Let's begin on the surface of bacterial ribonuclease G that our 75-residue minibinder covers: an exposed strand edge near the start of the chain and, beside it, a largely hydrophobic groove bordered by a helix and several loops. The binder lays a strand along that edge and its second helix in the groove.

Here is the target: METVELLVNVTPSETRIALVDTGILKEVHIERQAKRGIVGNIYKGRVTRVLPGMQSAFVDIGLEKAAFLHASDIVSHTECVDENEKKQFIVKDIAELVREGQDIVVQVVKDPLGTKGARLTTDITLPSRYLVFMPENSHVGVSQRIESEEERARLKDLVLPFCDELGGFIIRTAAEGAREEDLLQDAEFFKTLMAQGNGAPRKISNTFNALW

And here is the starting design: EYRLVARINFRFRGAPIQAKLYRTSSPTYFLRIRITPPKSYTERDRREFLKLLAKSEILRTFFRIFFLVILRLRQ

Predicted structure:
């Protein structure tokens, strides 16, 4: 049985990916960090200041400039639905959502720019070819670019069985017309990886500020 | 020296995959992914499968899921 390896070396300046097939180097790919930015990176940060007047908190994620987390970017299940069935999101006071010294898992939604640090969210998103997985959510959305109501319903029905076990999903535009098998492989990919247990030798809190 | 931080084993499109994440020094990481493609794959299928897995977006998602699994954010 032939074995293939992907060897990925992640440094602050670049990521190097080597494809080795049966001990023979076949391909090398290099991605520069400065060209990519840090959007999408996930950190275990620490809240350093809570700023109620700005409805925000500063979060230390190990970068030179403090990153910030606005109250509206914090996952909340508190929604107010009035008698007219209008869905209103009540943005709680930032001081009710986080506190100084709190460790919090966040994702970068905007790169640092000029004097401003990165913008963060607690609503983690994990993209694949056809799906965006949101472990902190429970809904299935469909890209607005998929216009056919029949196709939207078909895709949603395929993904719904995974939501109760895993969380929320957004079905991406590329899924339109995709084979059922390929779409389900993306969902199974998330299921398999999220189901991995306590195989890690230690907690990754010591690695938070350097994750790719 | 390399320190093993996490290990997962799973199947993707029929191929058994073993992934080991190592840390050498902060913030440097080394990920070793070992894949045993199914016997039914042609040489072309094998190359296309490996190119799909090596796409940087998919690798980023893989790292992020690795990270979330270690943190045990799923209850």
């Amino acid at each position: 049985m032939e074995t293939v390896e992907l060897l990925v070396n992640v440094t602050p300046s670049e990521t190097r990916i080597a494809l080795v097939d049966t001990g023979i180097l076949k391909e090398v790919h290099i991605e520069r960090q400065a060209k990519r930015g840090i959007v999408g990176n996930i950190y275990k940060g620490r809240v350093t200041r809570v700023l109620p007047g700005m409805q925000s908190a500063f979060v230390d994620i190990g970068l030179e400039k403090a990153a910030f987390l606005h109250a509206s970017d914090i996952v909340s299940h508190t929604e107010c639905v009035d008698e007219n069935e209008k869905k209103q999101f009540i943005v709680k006071d930032i001081a009710e959502l986080v506190r100084e010294g709190q460790d919090i898992v966040v994702q970068v939604v905007k790169d640092p720019l000029g004097t401003k640090g990165a913008r963060l969210t607690t609503d983690i998103t994990l993209p694949s070819r056809y799906l965006v997985f949101m472990p902190e959510n429970s809904h299935v959305g469909v890209s607005q670019r998929i216009e056919s109501e029949e196709e939207r319903a078909r895709l949603k029905d395929l993904v719904l069985p995974f939501c109760d076990e895993l969380g929320g999903f957004i079905i991406r535009t590329a899924a339109e017309g995709a084979r059922e098998e390929d779409l389900l492989q993306d969902a199974e990919f998330f299921k398999t990886l999220m189901a991995q247990g306590n195989g890690a030798p230690r907690k990754i809190s010591n690695t938070f500020n350097a994750l790719w | 020296e390399y320190r093993l931080v996490a290990r997962i084993n799973f199947r993707f499109r029929g191929a058994p995959i073993q992934a080991k994440l190592y840390r050498t020094s902060s913030p440097t990481y080394f990920l070793r992914i070992r894949i045993t493609p199914p016997k039914s794959y042609t040489e072309r299928d094998r190359r296309e499968f490996l190119k799909l897995l090596a796409k940087s977006e998919i690798l980023r998602t893989f790292f992020r899921i690795f990270f979330l699994v270690i943190l045990r954010l799923r209850q």

Every structure and effect we discuss is a model's prediction, untested by experiment. Mutations are always in the binder, and each trial is compared with the current lead, initially the starting design.

Trial 1, Ile33→Thr + Arg34→Met + Arg46→Leu + Phe67→Tyr, gives a large predicted loss. The model cannot place this variant reliably, so we reason from the old contacts. The arginines form salt bridges with target Glu5, Glu2 and Asp21, which neutral replacements cannot keep. Ile33 and Phe67 both occupy hydrophobic sites that may dislike a hydroxyl.

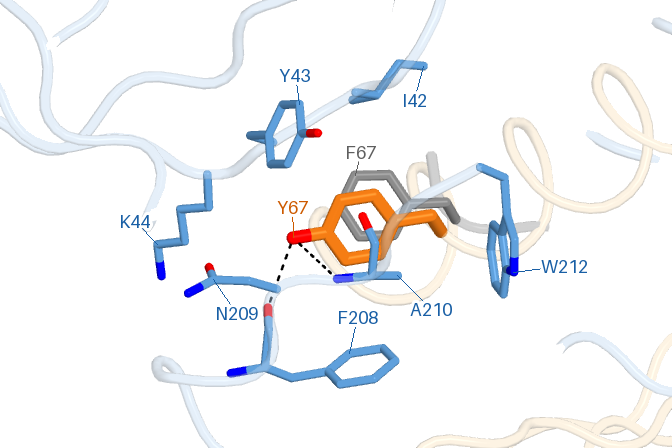
Phe67→Tyr near target Ile42, Tyr43 and Phe208, with the old side chain gray, the new one orange and target residues blue. Each close-up shows one of several predicted models, with close polar atoms joined by dashes; only those that persist from model to model count as bonds in the text.

In trial 2, Tyr29→Glu + Arg60→Glu, predicted affinity falls sharply. Again there is no trustworthy pose. Tyr29, on the pairing strand, rests against target Ala210, while Arg60 pairs with target Glu31 and lies against Trp212. Glutamates would plausibly give up that packing and turn the attraction into repulsion.

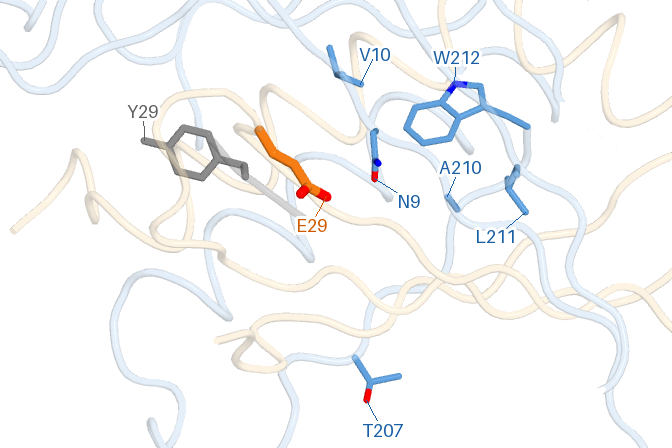
Tyr29→Glu near target Val10 and Ala210.

Trial 3, Phe12→Thr + Arg32→Leu, underperforms in silico. Its pose is also uncertain, but the substitutions remove a ring that meets target Phe189 and a charge that pairs with target Glu5. Either could matter.

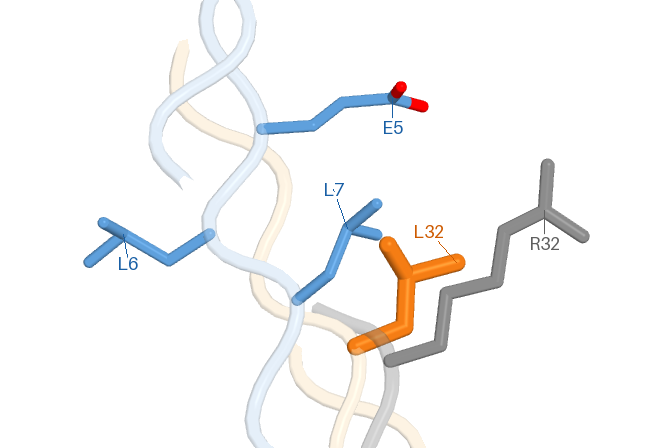
Arg32→Leu beside target Glu5 and Leu7.

With trial 4, Lys51→Arg + Ile58→Tyr, predicted affinity rises sharply. Ile58, on the second helix, has no consistent partner. Tyrosine reaches target Ser128, Arg129 and Phe189 and hydrogen-bonds to Asp186, so a ring with a polar tip seems to suit this mixed site. Arg51 turns a glancing contact with target Glu27 into a salt bridge. We cannot divide the credit, and both enter the current lead.

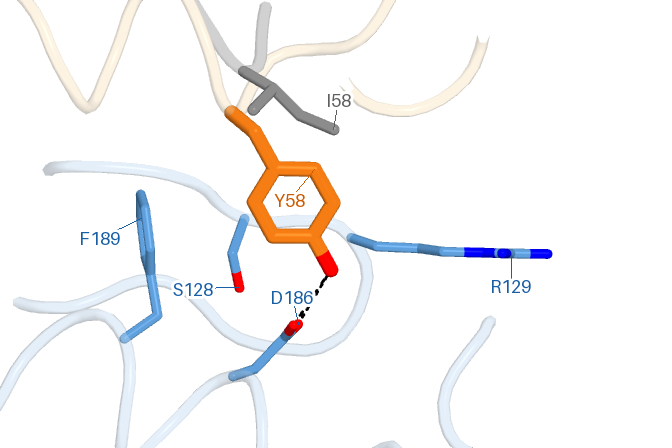
Ile58→Tyr among target Ser128, Arg129, Asp186 and Phe189.

Trial 5, Val5→Phe + Thr36→Leu + Thr61→Leu + Arg74→Ile, is expected to hurt badly. No dependable pose emerges. In the current lead, Thr61 sits against target Phe189 and Phe190 while hydrogen-bonding to the backbone of Pro127, and Arg74 bonds to target Ser205 and Asn206. Hydrocarbon side chains cannot make those bonds, and a ring at position 5 might crowd target Phe208.

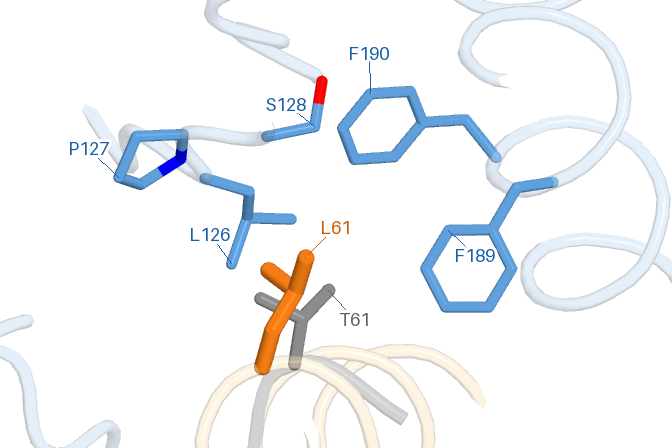
Thr61→Leu near target Pro127, Phe189 and Phe190.

Trial 6, Leu53→Met + Ala54→Ile, brings a predicted gain. Both are on the first helix. Methionine only grazes target Leu6, as leucine does, but isoleucine nestles against target Leu6, Leu19 and His29, where alanine makes little contact. Filling that space is the likelier explanation, though neither mutation is tried alone. We carry both forward.

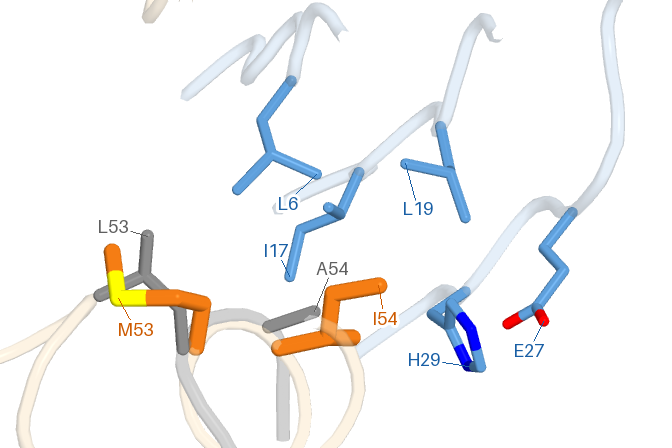
Leu53→Met + Ala54→Ile facing target Leu6, Leu19 and His29.

For trial 7, Ile35→Leu + Leu50→Phe, predicted affinity falls. Position 35 keeps its backbone pairing, but its side chain shifts from target Leu6 to Val4. Phe50 moves the opposite way, onto target Leu6 and Leu19, and binder Ile33 loses Leu6. This reshuffling does not clearly explain the loss.

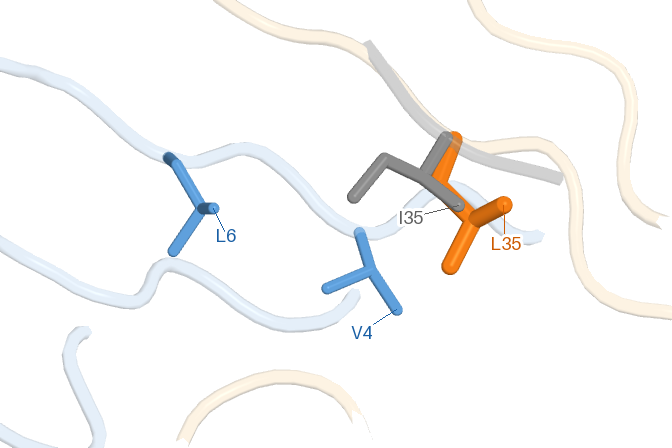
Ile35→Leu beside target Val4 and Leu6.

Trial 8, Arg51→Gln + Glu57→Met, leaves predicted affinity about level. Arg51 has no stable partner in the current lead, and glutamine finds a hydrogen bond to target Glu27. In the loop between the helices, Met57 gives up a salt bridge to target Arg172 but stays on Pro127 and adds Ser128. The effects may be small or may cancel, and we keep the current lead.

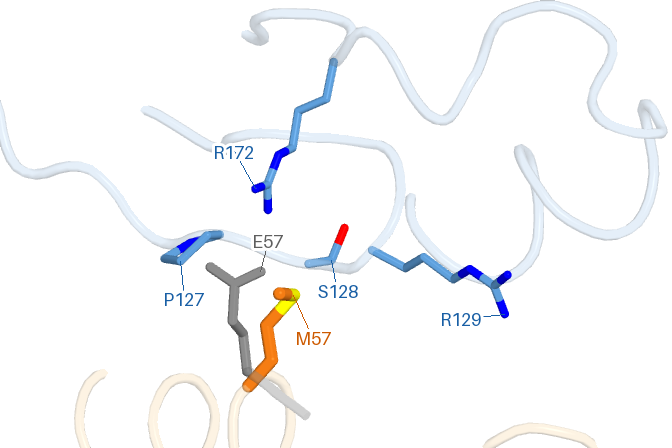
Glu57→Met near target Pro127, Ser128 and Arg172.

Trial 9, Thr61→Met + Leu73→Met, produces a large predicted loss. Met61 touches target Ser128 and Phe189 but lacks threonine's bond to Pro127 and its packing with Leu126 and Phe190. Met73 keeps target Gly197 and loses Pro201. Together with trial 5, this suggests that position 61 needs a small side chain with a hydroxyl.

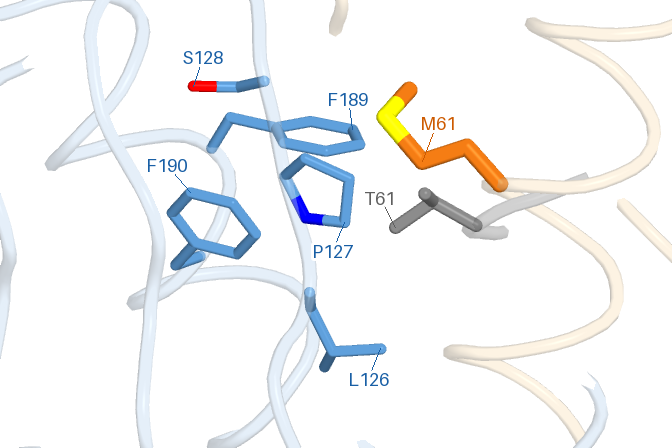
Thr61→Met among target Leu126, Pro127, Phe189 and Phe190.

Trial 10, Phe12→Asn + Arg46→Asn + Arg72→Ser + Leu73→Phe, underperforms badly in silico. Asn12 swaps aromatic packing on target Phe189 for a hydrogen bond to Gln185, and neighbouring binder Phe10 loses hydrophobic contacts too. Removing the arginines breaks salt bridges to target Asp21 and Glu136. Phe73 finds a different patch, around target Ile124 and Pro135, apparently without compensating.

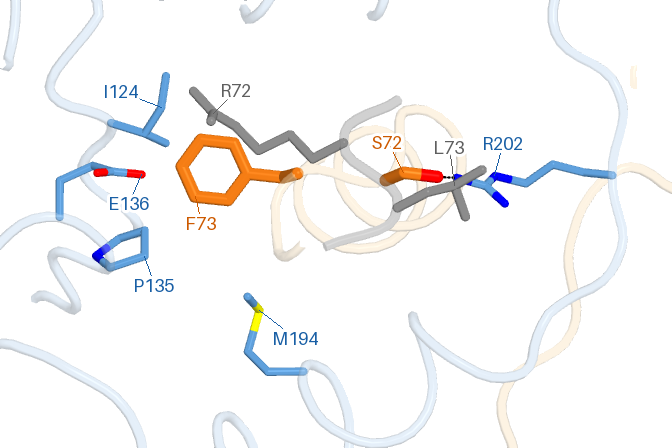
Arg72→Ser + Leu73→Phe near target Ile124, Pro135 and Glu136, with the old binder laid onto the new pose.

Trial 11, Arg23→Tyr + Ile35→Ala + Pro37→Thr + Lys55→Arg, is expected to hurt. Tyr23 trades hydrogen bonds to target Ser205 and Thr207 for contact with Phe208, and Ala35 no longer reaches target Leu6. Thr37 extends the backbone pairing to target Glu2, while position 55 contributes little either way. The extra pairing seems not to repay what is lost.

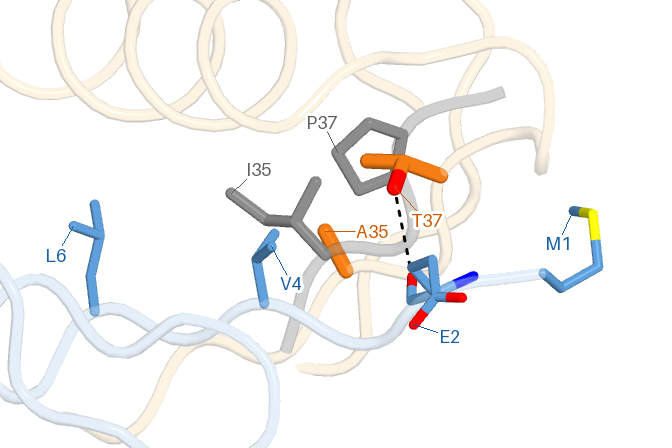
Ile35→Ala + Pro37→Thr along target Met1, Glu2, Val4 and Leu6.

In trial 12, Thr28→Ala + Leu31→Arg, predicted affinity drops steeply. Ala28 settles against target Thr11, a modest change. Leu31, however, both pairs with the backbone of target Val8 and covers its side chain, and arginine does neither. A charge probably fits poorly on this hydrophobic face of the strand.

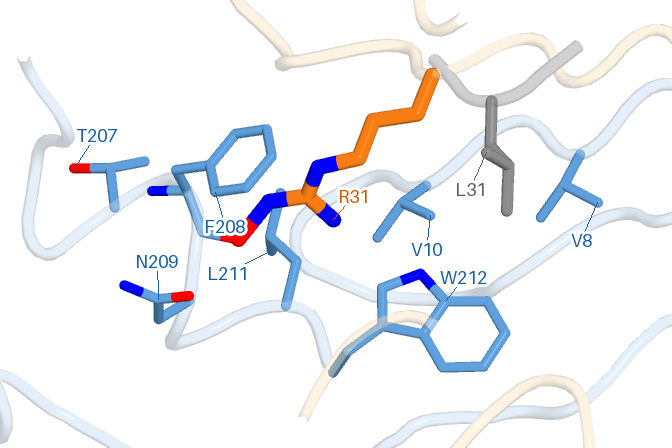
Leu31→Arg near target Val8, Val10 and Leu211.

Trial 13, Thr28→Ser + Leu59→Val + Arg60→Glu + Ile70→Tyr, also shows a large predicted loss. Ser28 touches target Thr11, but the shorter Val59 loses target Ile17 and Trp212, and Tyr70 loses target Ile204. Glu60 gains a salt bridge to target Arg36, yet faces the like charge of Glu31 and leaves Trp212. As in trial 2, reversing this charge looks unfavorable, though it never occurs alone.

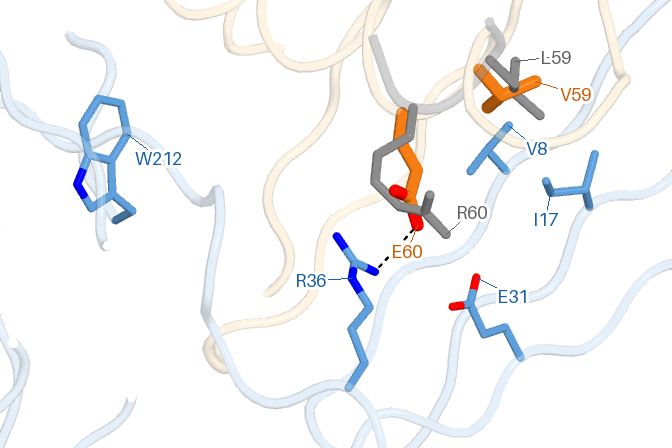
Leu59→Val + Arg60→Glu near target Ile17, Glu31, Arg36 and Trp212.

Trial 14, Ile33→Gly + Arg34→Lys + Arg64→Glu + Phe67→Met, falls far short in silico. The strand stays paired, but Gly33 has no side chain to offer target Leu6, and Lys34 misses the salt bridge to target Glu5. Glu64 replaces bonds to the backbones of target Gly40 and Trp212 with one to Ile42. Met67 retains only target Ile42, whereas the ring also spans Tyr43 and Phe208 through Ala210.

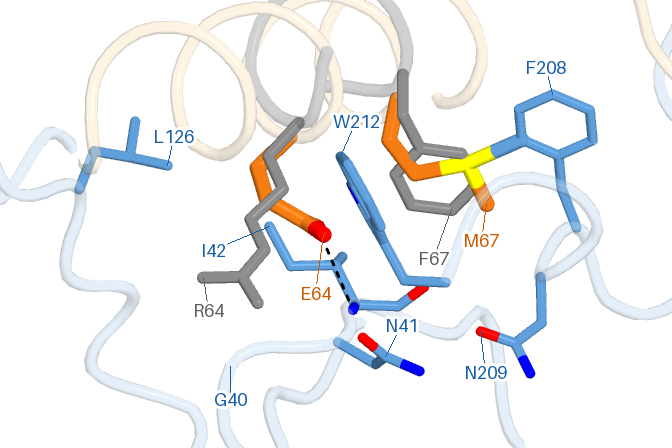
Arg64→Glu + Phe67→Met near target Gly40, Ile42, Phe208 and Trp212.

Trial 15, Arg47→Asp + Leu50→Ala + Ser56→Asn + Glu57→Arg, outperforms the current lead in silico. Asp47 and Asn56 engage the target where their predecessors are idle: one pairs with target Lys26, despite nearby Asp21, and the other packs against target Arg129 with a backbone hydrogen bond. Ala50 contacts target Leu6 and Leu19 instead of Val4, perhaps letting the helix settle closer. Arg57 replaces a salt bridge to target Arg172 with a like-charge encounter, so that bridge appears dispensable. All four are carried forward.

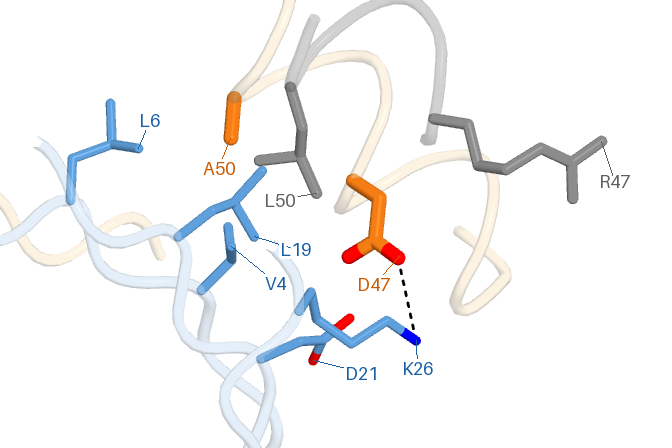
Arg47→Asp + Leu50→Ala facing target Leu6, Leu19, Asp21 and Lys26.

Trial 16, Ile35→Phe + Phe67→Leu, gives a predicted loss. Phe35 keeps isoleucine's contacts with target Val4, although binder Ala50 loses Leu6. Leu67 touches only target Ala210, abandoning Ile42, Tyr43, Phe208 and Asn209. Like methionine, it probably cannot cover this broad site.

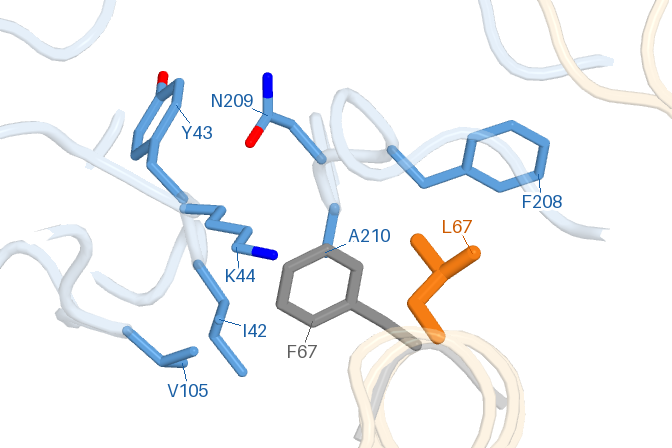
Phe67→Leu near target Ile42, Tyr43, Phe208 and Ala210.

Our best design is therefore the one from trial 15, which also carries the mutations of trials 4 and 6. It has a confidently modelled interface and a large predicted gain over the start.

Its sequence is: EYRLVARINFRFRGAPIQAKLYRTSSPTYFLRIRITPPKSYTERDRDEFARLMIKNRYLRTFFRIFFLVILRLRQ

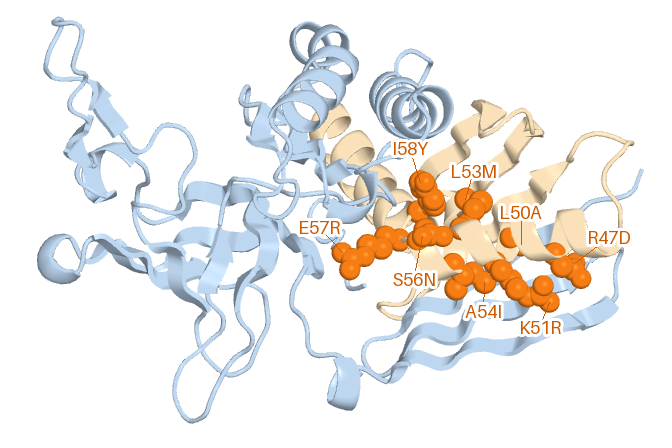
The final complex, with the target pale blue, the binder pale orange and the side chains that differ from the start as orange spheres.

So what does this target want? Mutations always come in groups, so single-position advice is inference. The predictions favor a binder strand paired with target Val4 through Val10, with hydrophobic residues at binder positions 31, 33 and 35 and arginines at 32 and 34 for target Glu5. In the groove, they favor a binder helix offering a polar-tipped ring at 58, leucine at 59, a small hydroxyl-bearing residue at 61, arginines at 60 and 64, and phenylalanine at 67. Nearby, binder Phe12 covers target Phe189.

The predicted gains centre on the first helix and the start of the second, where underused positions acquire partners: Asp47, Ile54, Asn56 and Tyr58. The predictions argue against putting charge on the strand's hydrophobic face, stripping or reversing the arginines that pair with target acids, and replacing Thr61 or Phe67, even with another side chain that looks suited to a hydrophobic groove.